Biochemist: The target is bacterial excinuclease ABC subunit C, possibly just one domain of it, and the binder is an antibody Fv.

Target: MYDVYILQSKTSHRYYAGSTQDLANRFDEHNRGESRSTRSGIPWVVVQVEHFETRAEAMAQEKRIKSRGIARYLAGVGKQPG

Starting design: VH: EVQLVESGGSVVQPGRALRLSCAASGITIELGAAYWVRQAPGKGLEWLGVILLFTGKPYYADSVKGRFTISRDNSKNTLYLQMNSLRIEDTAVYYCAKDYLIRSGTVEYKVVWGQGTTVTVSS VL: QSVLTQPRSVSGSPGQSVTISCTGTSSDIGGYNYVSWYQQHPGKAPKFMIYDVSKRASGVPDRFSGSKSGNTASLIISGLQAEDEADYYCSSYAGAGIYVFGGGTQLTVL

Computed backbone of the complex, before any changes:
């Protein structure tokens, strides 16, 4: 199982997208400052998770989200609060 | 319509425990962050803590750390505040709040508050 | 109690503008662009007004605006109306997962 996830910074409300096999651990790593790309935005919250069976599918989706722009992607995929 | 409803406030004696509930509707409490805030009579707002809902990891204000615990039950779509070793100075209206994204052609950030539940600690 | 300083009260006449200040430190307002403003009428829950220093929440009239300079954030209310009479609170992220509120400002519309 692979997860494509979108985080929002609670210090700037900017977004981050990534993929992982263990989102709970990866999320904690981000909030502990273990990734340079997200360190300045701590704390982060998860705002979207998409599940995939294969790494190739997850990586393709992550790339699609990043190429569209994360905020634009979020606006286009739903009206669900939360 | 996103709504939060607090419950469980009552009159209790010092040293007792009390659990407050915050039931959410129109939104799930599986993602984002949620907060507890209190307001003593005639006083300002005091932030008590936040829970990062994906993992359930909480952060607390120093004034309540060690006595209060924030948790949630996703199956009941409900946030909790467990208050132990209550003191007279814990007398307040307790609010829950939840952030969320409105995603309708744009992405807008919003925080919804409940109407509050009153806790009175007196001997 | 709070680490953010607001004036206890401000006042203005209908149609005028007022500014409510919120002063913190380099460890909160000065260090992050995470300032929010809340309006609270008597007996009511706070209402989310401004976030990220200057962005209006959905449904908030454009006469409400926010800014910051250094360690001081400001809420500006132009074209004052009677309904704007309320308490106003700022908040900011303060590091290490902690958020803080200002002490509140009572706005009177004369």
């Amino acid at each position: 199982m692979y997860d494509v996830y979108i985080l929002q910074s609670k210090t700037s409300h900017r977004y981050y997208a990534g993929s992982t096999q263990d989102l709970a651990n990866r999320f904690d790593e981000h909030n502990r400052g273990e990734s340079r790309s997200t360190r300045s935005g701590i704390p982060w919250v998860v705002v979207q998770v998409e599940h995939f069976e294969t790494r190739a599918e997850a990586m393709a989706q992550e790339k699609r989200i990043k190429s569209r722009g994360i905020a634009r992607y979020l606006a286009g995929v739903g009206k669900q609060p939360g | 319509e996103v709504q939060l409803v607090e419950s469980g406030g009552s009159v209790v004696q010092p040293g007792r425990a009390l659990r407050l509930s915050c039931a959410a509707s129109g939104i799930t409490i599986e993602l984002g962050a949620a907060y507890w805030v209190r307001q003593a009579p005639g006083k300002g707002l005091e932030w008590l803590g936040v829970i990062l809902l994906f993992t359930g990891k909480p952060y607390y204000a120093d004034s309540v750390k060690g006595r209060f615990t924030i948790s949630r039950d996703n199956s009941k779509n409900t946030l909790y505040l467990q208050m132990n070793s209550l003191r007279i100075e814990d007398t307040a209206v307790y609010y829950c709040a939840k952030d969320y994204l409105i995603r309708s052609g744009t992405v807008e950030y919003k925080v919804v508050w409940g109407q509050g539940t009153t806790v009175t600690v007196s001997s | 109690q709070s680490v953010l300083t607001q004036p206890r009260s401000v006042s203005g006449s209908p149609g005028q503008s007022v500014t409510i200040s919120c002063t913190g430190t380099s460890s909160d307002i000065g260090g992050y662009n995470y300032v929010s403003w809340y309006q609270q009428h008597p007996g009511k829950a706070p209402k989310f007004m401004i976030y990220d220093v200057s962005k209006r929440a959905s449904g908030v009239p454009d006469r409400f605006s926010g800014s910051k300079s250094g360690n001081t954030a400001s809420l500006i209310i132009s074209g004052l109306q009677a309904e704007d009479e309320a308490d106003y609170y700022c908040s900011s992220y303060a590091g290490a997962g902690i958020y803080v509120f200002g002490g509140g400002t009572q706005l009177t519309v004369l």

Where is the site?

Structural biologist: The heavy chain, HC, meets the target strand containing Val46 and Val47 and the helices bearing Phe27 and Leu74. The light chain, LC, sits around target Lys10 to His13. Numbering is sequential along each chain, and residues without a chain label are the target's. All the structures and binding effects we discuss are computed, not measured.

Biochemist: The first trial is HC Leu101Tyr + HC Arg103Lys + LC Tyr34Leu. What do those positions do?

Structural biologist: In CDR-H3, HC Leu101 rests against Tyr15 and Val47, and HC Arg103 hydrogen-bonds to Gln48 and the Leu74 backbone. LC Tyr34, in CDR-L1, covers Lys10, Thr11 and His13. Predicted binding is much weaker. No reliable pose emerges, so contacts cannot identify the cause. The starting design remains the template, the best so far, on which each trial builds.

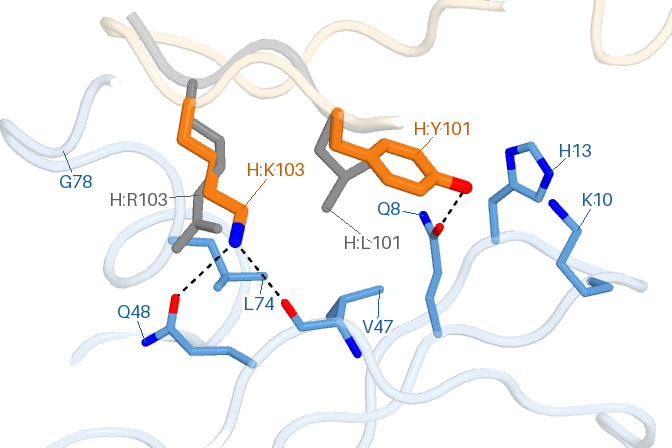
HC Leu101Tyr + HC Arg103Lys near Val47, Gln48 and Leu74, with old side chains gray, new ones orange and target residues blue. Here and below, any dashes link polar atoms that lie close in one sampled model; a bond that most other predictions lack is treated as absent in the text.

Biochemist: What about HC Thr55Asn + HC Lys57Asn, in CDR-H2?

Structural biologist: HC Thr55 touches Phe27, while HC Lys57 has no lasting contact. Predicted binding is stronger, and both substitutions enter the template. HC Asn55 keeps Phe27 and hydrogen-bonds to Asp28, which HC Asn57 grazes. HC Gly105 also gains a backbone hydrogen bond with Ala75. An amide donor plausibly suits the Asp28 carboxylate, though neither substitution is tested alone.

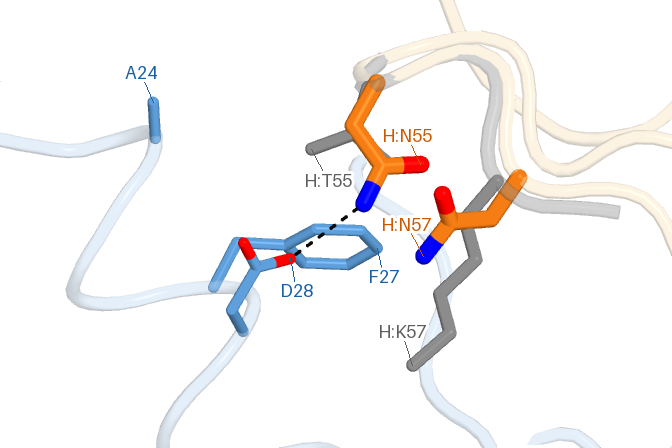
HC Thr55Asn + HC Lys57Asn beside Ala24, Phe27 and Asp28.

Biochemist: And LC Tyr32Gln + LC Tyr34Leu + LC Asp52Met?

Structural biologist: In this template they contact Thr11, Lys10 and His13, respectively. The variant is predicted to bind much more weakly. LC Gln32 hardly reaches Thr11, LC Met52 stays against His13, and LC Leu34 touches all three, with a backbone hydrogen bond to Thr11. The HC Gly105 bond disappears. Losing a ring beside Thr11 or a carboxylate beside His13 may outweigh the gains.

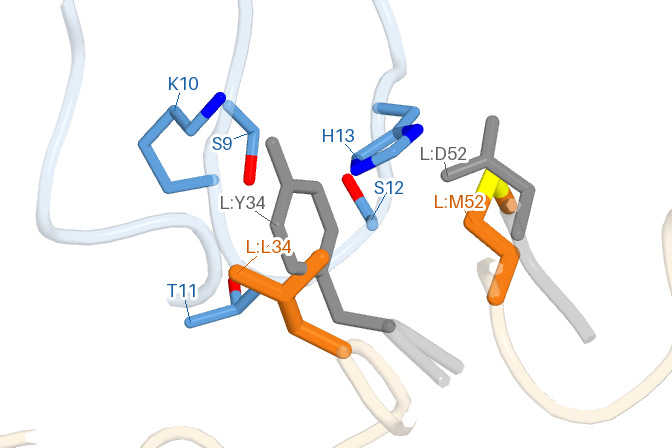
LC Tyr34Leu + LC Asp52Met along Ser9 to His13.

Biochemist: How does HC Tyr109Trp fare?

Structural biologist: This CDR-H3 tyrosine only brushes Gln8 and Lys10 here. With tryptophan, predicted binding is weaker, although the indole hydrogen-bonds to Gln8 and lies against Val47. These added contacts do not explain the loss.

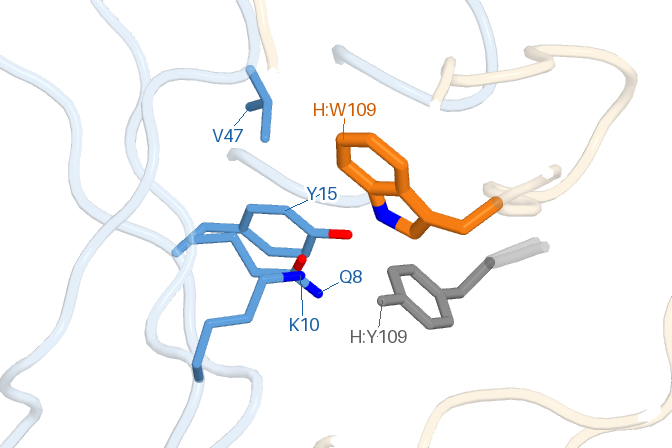
HC Tyr109Trp among Gln8, Lys10, Tyr15 and Val47.

Biochemist: What happens with HC Tyr35His + HC Phe54Leu?

Structural biologist: HC Tyr35 just reaches Lys10, whereas HC Phe54, in CDR-H2, nestles against Leu23, Phe27 and Val46. Predicted binding becomes much weaker, with no dependable placement of the antibody. Leucine may cover that hydrophobic patch less well than a ring, but the histidine could also contribute.

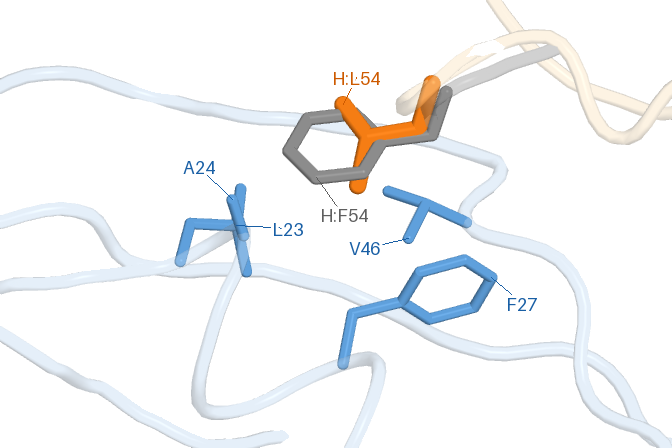
HC Phe54Leu facing Leu23, Phe27 and Val46.

Biochemist: And HC Gly32Trp, in CDR-H1?

Structural biologist: The glycine's backbone hydrogen-bonds to that of Val46. This substitution alone makes predicted binding much weaker and leaves the pose uncertain. My inference is that two backbones this close leave no room for an indole.

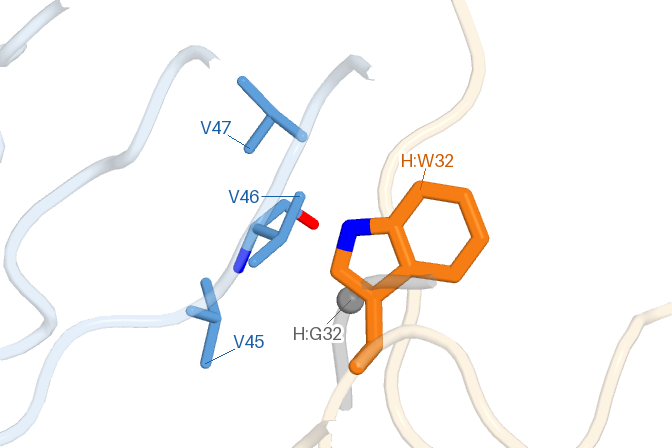
HC Gly32Trp beside Val45, Val46 and Val47.

Biochemist: What does HC Ser104Asp + LC Tyr32Phe do?

Structural biologist: HC Ser104 skims Ala75, and LC Tyr32 leans on Thr11. Predicted binding is essentially unchanged, so the template stays. Both replacements keep those contacts, suggesting that the tyrosine hydroxyl adds little.

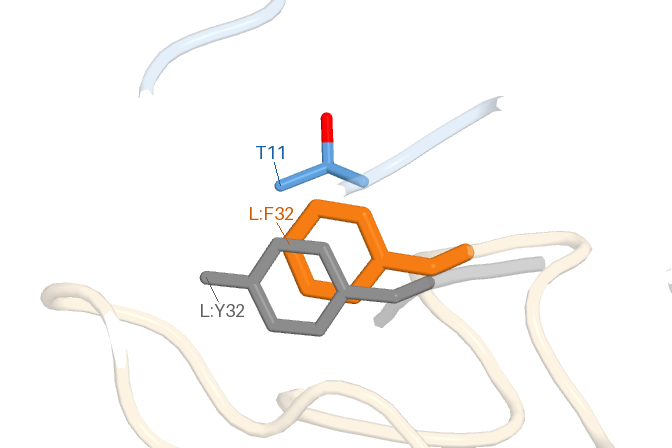
LC Tyr32Phe next to Thr11.

Biochemist: What about LC Tyr34Ser?

Structural biologist: The tyrosine lies against Lys10. Serine gives much stronger predicted binding and joins the template. It contacts Thr11, while HC Arg103 gains contact with Lys79, HC Val107 with Ala71, and HC Tyr109 with Gln8. The HC Gly105 bond to Ala75 and the LC Tyr32 contact with Thr11 are lost. Removing bulk beside this target loop may let both chains settle into a better fit.

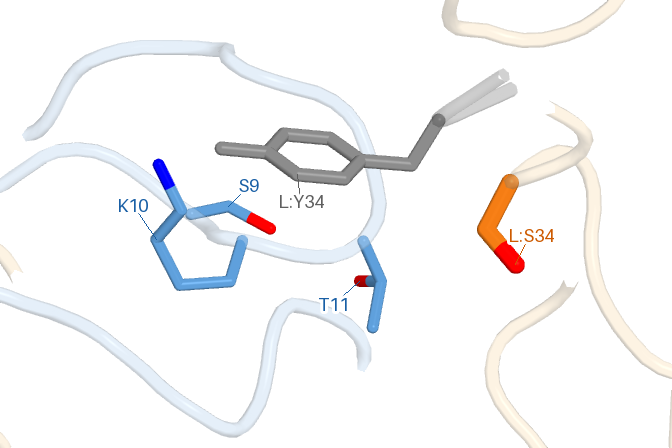
LC Tyr34Ser by Ser9, Lys10 and Thr11.

Biochemist: Next is HC Lys110Glu + LC Tyr32Trp + LC Tyr99Ser. What do the old residues touch?

Structural biologist: Only LC Tyr99, in CDR-L3, has a persistent contact, a hydrogen bond to the Lys10 backbone. Predicted binding is stronger, and all three are carried forward. LC Trp32 reaches Thr11, while the other two make no stable contact. HC Arg103 loses its Leu74 backbone bond and its Lys79 contact. The larger ring may help by covering Thr11, but its share cannot be separated from those of the charge reversal and the serine.

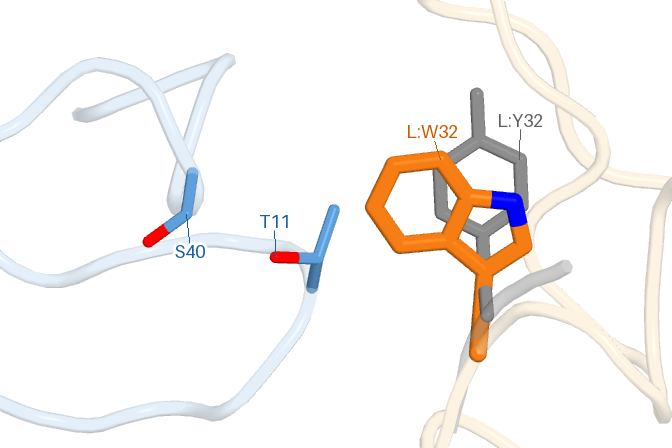
LC Tyr32Trp with Thr11 and Ser40.

Biochemist: How about HC Leu52Ile + HC Asn55Thr + HC Tyr100Glu?

Structural biologist: HC Leu52 lightly touches Phe27, Asn31 and Pro43 to Val45. HC Asn55 engages Phe27 and Asp28, and HC Tyr100 has no regular target partner. The result is weaker predicted binding. HC Ile52 fits against Phe27 and Val45, and HC Thr55 keeps Phe27 but lacks the Asp28 hydrogen bond, which is one possible cause.

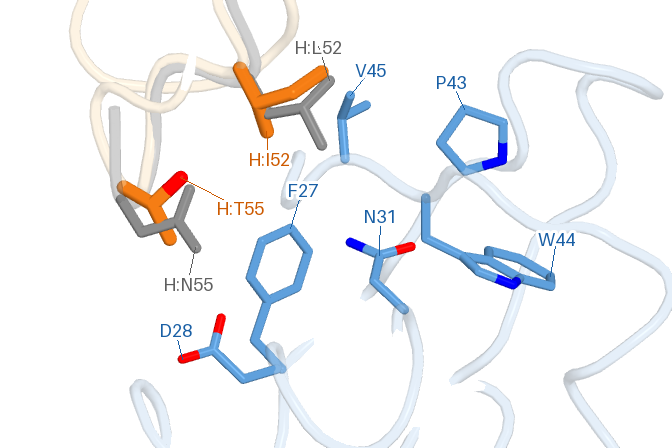
HC Leu52Ile + HC Asn55Thr near Phe27, Asp28 and Val45.

Biochemist: And HC Ser104Thr + HC Tyr109Pro + HC Val111Arg?

Structural biologist: Of these, only HC Tyr109 consistently engages the target, now lying against Gln8 and His13 and hydrogen-bonding to Lys10 and His13. Binding is predicted to be much weaker. Proline keeps none of that, HC Thr104 merely grazes Ala75, and HC Arg111 finds no steady partner. Losing the tyrosine is a likely cause, though proline or the new charge could also reshape CDR-H3.

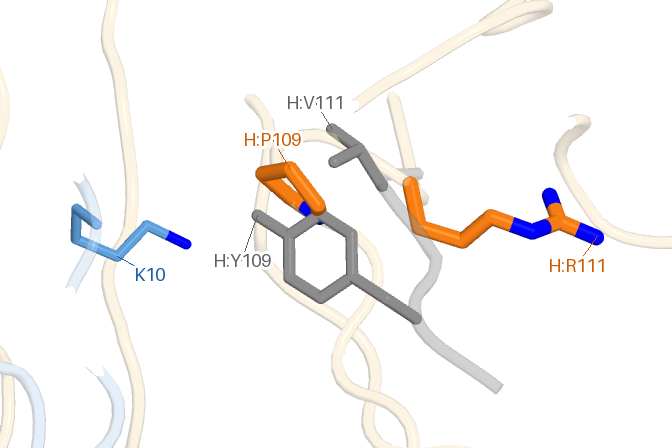
HC Tyr109Pro + HC Val111Arg with Lys10, the old binder superimposed on the new pose.

Biochemist: What about HC Asn55Thr + HC Tyr100Glu, keeping HC Leu52?

Structural biologist: Again, the asparagine touches Phe27 and bonds to Asp28, while the tyrosine lacks a stable contact. Predicted binding is weaker here too, so the loss does not require the isoleucine. HC Thr55 meets Ala24 and Phe27, and HC Asn57 takes over bonding to Asp28. That bond may be a poorer substitute, or HC Glu100 may carry an indirect cost.

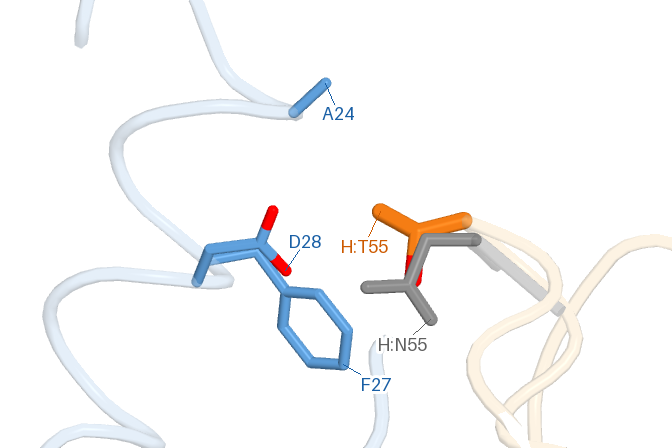
HC Asn55Thr alongside Ala24, Phe27 and Asp28.

Biochemist: What comes of HC Leu101Phe + HC Tyr109Val?

Structural biologist: HC Leu101 sits on Val47, and HC Tyr109 engages Gln8, Lys10 and His13. The pair yields much weaker predicted binding. HC Phe101 keeps Val47 and adds Gln8, but HC Val109 retains only packing against His13. Valine's side chain cannot hydrogen-bond, which may matter on this polar patch, and the phenylalanine could also fit poorly.

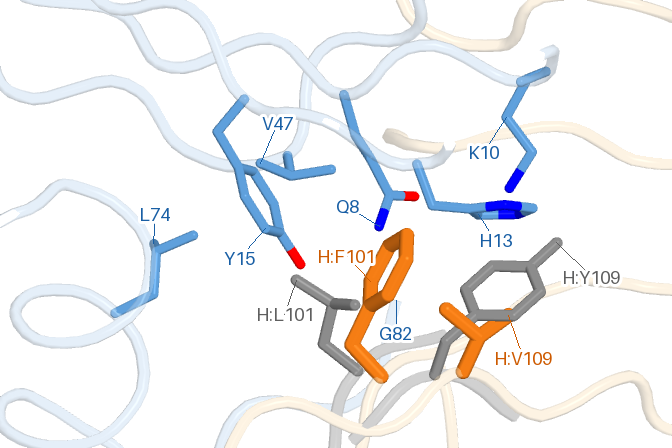
HC Leu101Phe + HC Tyr109Val among Gln8, Lys10, His13 and Val47.

Biochemist: And HC Gly26Leu + HC Ala33Arg + HC Phe54Pro?

Structural biologist: In CDR-H1, HC Gly26 brushes Gly82 and HC Ala33 brushes Val45. HC Phe54 covers Leu23, Phe27 and Val46. Predicted binding is much weaker, and the pose is too uncertain to read contacts from. Losing the ring may uncover the hydrophobic patch, and arginine may crowd the target strand.

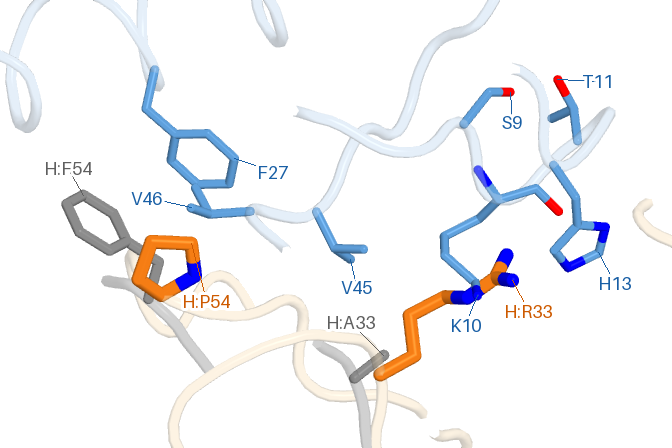
HC Ala33Arg + HC Phe54Pro, overlaid on the template's pose, near Lys10, Phe27, Val45 and Val46.

Biochemist: What does HC Gly26Asn change?

Structural biologist: The glycine has only that glancing contact with Gly82. Predicted binding stays about the same, and the template is kept. The asparagine skims Gln80, and HC Arg103 regains Lys79. This position seems peripheral enough to accept a small polar side chain.

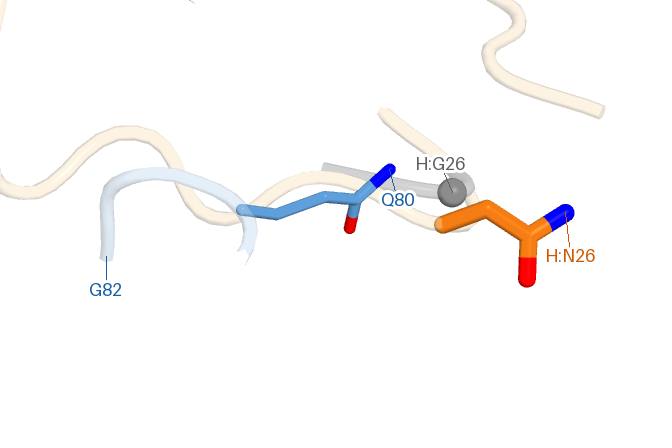
HC Gly26Asn near Gln80 and Gly82.

Biochemist: How does HC Leu101Ser + HC Val107Ser + LC Ser34Gly fare?

Structural biologist: HC Leu101 contacts Val47, HC Val107 rests on Ala71 and Leu74, and LC Ser34 touches Thr11. Predicted binding comes out much weaker. HC Ser101 hydrogen-bonds to Gln8 and Tyr15, and LC Gly34 makes a backbone bond with Thr11, but HC Ser107 loses hold of the helix. HC Arg103 gives up its Gln48 bond and touches Ala75. The new hydrogen bonds, which compete with water, probably fail to repay the lost hydrophobic packing.

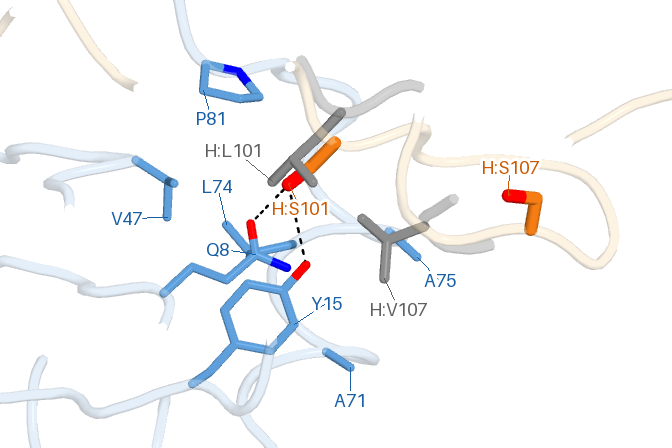
HC Leu101Ser + HC Val107Ser with Gln8, Tyr15, Val47, Ala71 and Leu74.

Biochemist: And HC Leu31Trp + LC Tyr51Glu + LC Tyr93Ser?

Structural biologist: HC Leu31 lies on Val46 and Val47, framework residue LC Tyr51 on His13, and LC Tyr93 on Thr11 and Pro43. Together the substitutions make predicted binding much weaker. HC Trp31 adds Gln48, Val49 and Gly82, but LC Glu51 scarcely meets His13, and LC Ser93 keeps only Thr11. Elsewhere, HC Leu52 and HC Tyr59 pick up Pro43, LC Ser34 bonds to the Thr11 backbone, and HC Tyr109 loses Gln8. Removing the LC rings may cost more than the gains supply, or the tryptophan may shift the fit.

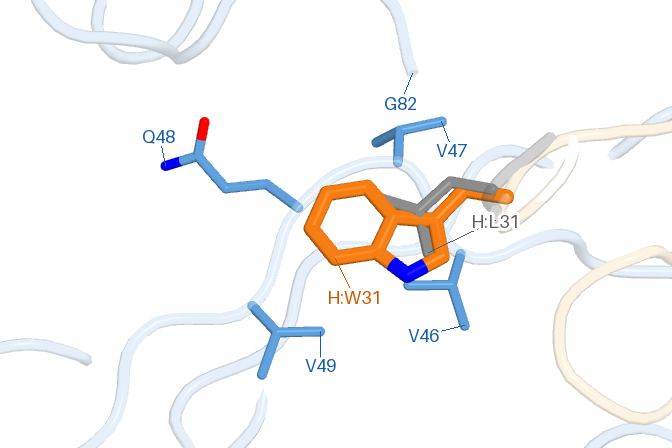
HC Leu31Trp beside Val46 to Val49 and Gly82.

Biochemist: Which design is best overall?

Structural biologist: The one carrying HC Thr55Asn + HC Lys57Asn + HC Lys110Glu + LC Tyr32Trp + LC Tyr34Ser + LC Tyr99Ser. Its predicted binding is much stronger than the starting design's, and its interface is modelled with confidence.

Final design: VH: EVQLVESGGSVVQPGRALRLSCAASGITIELGAAYWVRQAPGKGLEWLGVILLFNGNPYYADSVKGRFTISRDNSKNTLYLQMNSLRIEDTAVYYCAKDYLIRSGTVEYEVVWGQGTTVTVSS VL: QSVLTQPRSVSGSPGQSVTISCTGTSSDIGGWNSVSWYQQHPGKAPKFMIYDVSKRASGVPDRFSGSKSGNTASLIISGLQAEDEADYYCSSYAGAGISVFGGGTQLTVL

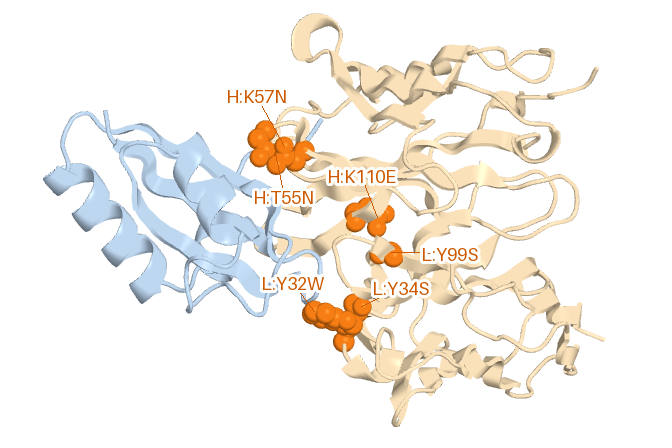
The whole final complex, with the target pale blue, the binder pale orange and side chains that differ from the start as orange spheres.

Biochemist: So what does this target want from a binder?

Structural biologist: The predictions favor hydrophobic cover for its strand and helices: HC Leu31 and HC Leu101 around Val47, HC Val107 on Ala71 and Leu74, and aromatic HC Phe54 over Leu23, Phe27 and Val46. Tiny HC Gly32 pairs with the Val46 backbone. Polar partners surround these, with HC Asn55 bonding to Asp28, HC Arg103 to Gln48 and the Val47 backbone, HC Tyr109 to Lys10 and His13, and LC Asp52 to His13. HC Asp99, never varied, forms a salt bridge with Lys10.

Beside Thr11, they favor a small serine at LC position 34, the clearest single gain. Aromatic LC Trp32, LC Tyr51 and LC Tyr93 cover Thr11, His13 and Pro43.

They argue against tryptophan at HC positions 32 and 109. They also disfavor stripping away the contacting rings or making the hydrophobic CDR-H3 contacts polar, though that evidence comes from combined substitutions. Extra contacts alone do not ensure stronger predicted binding.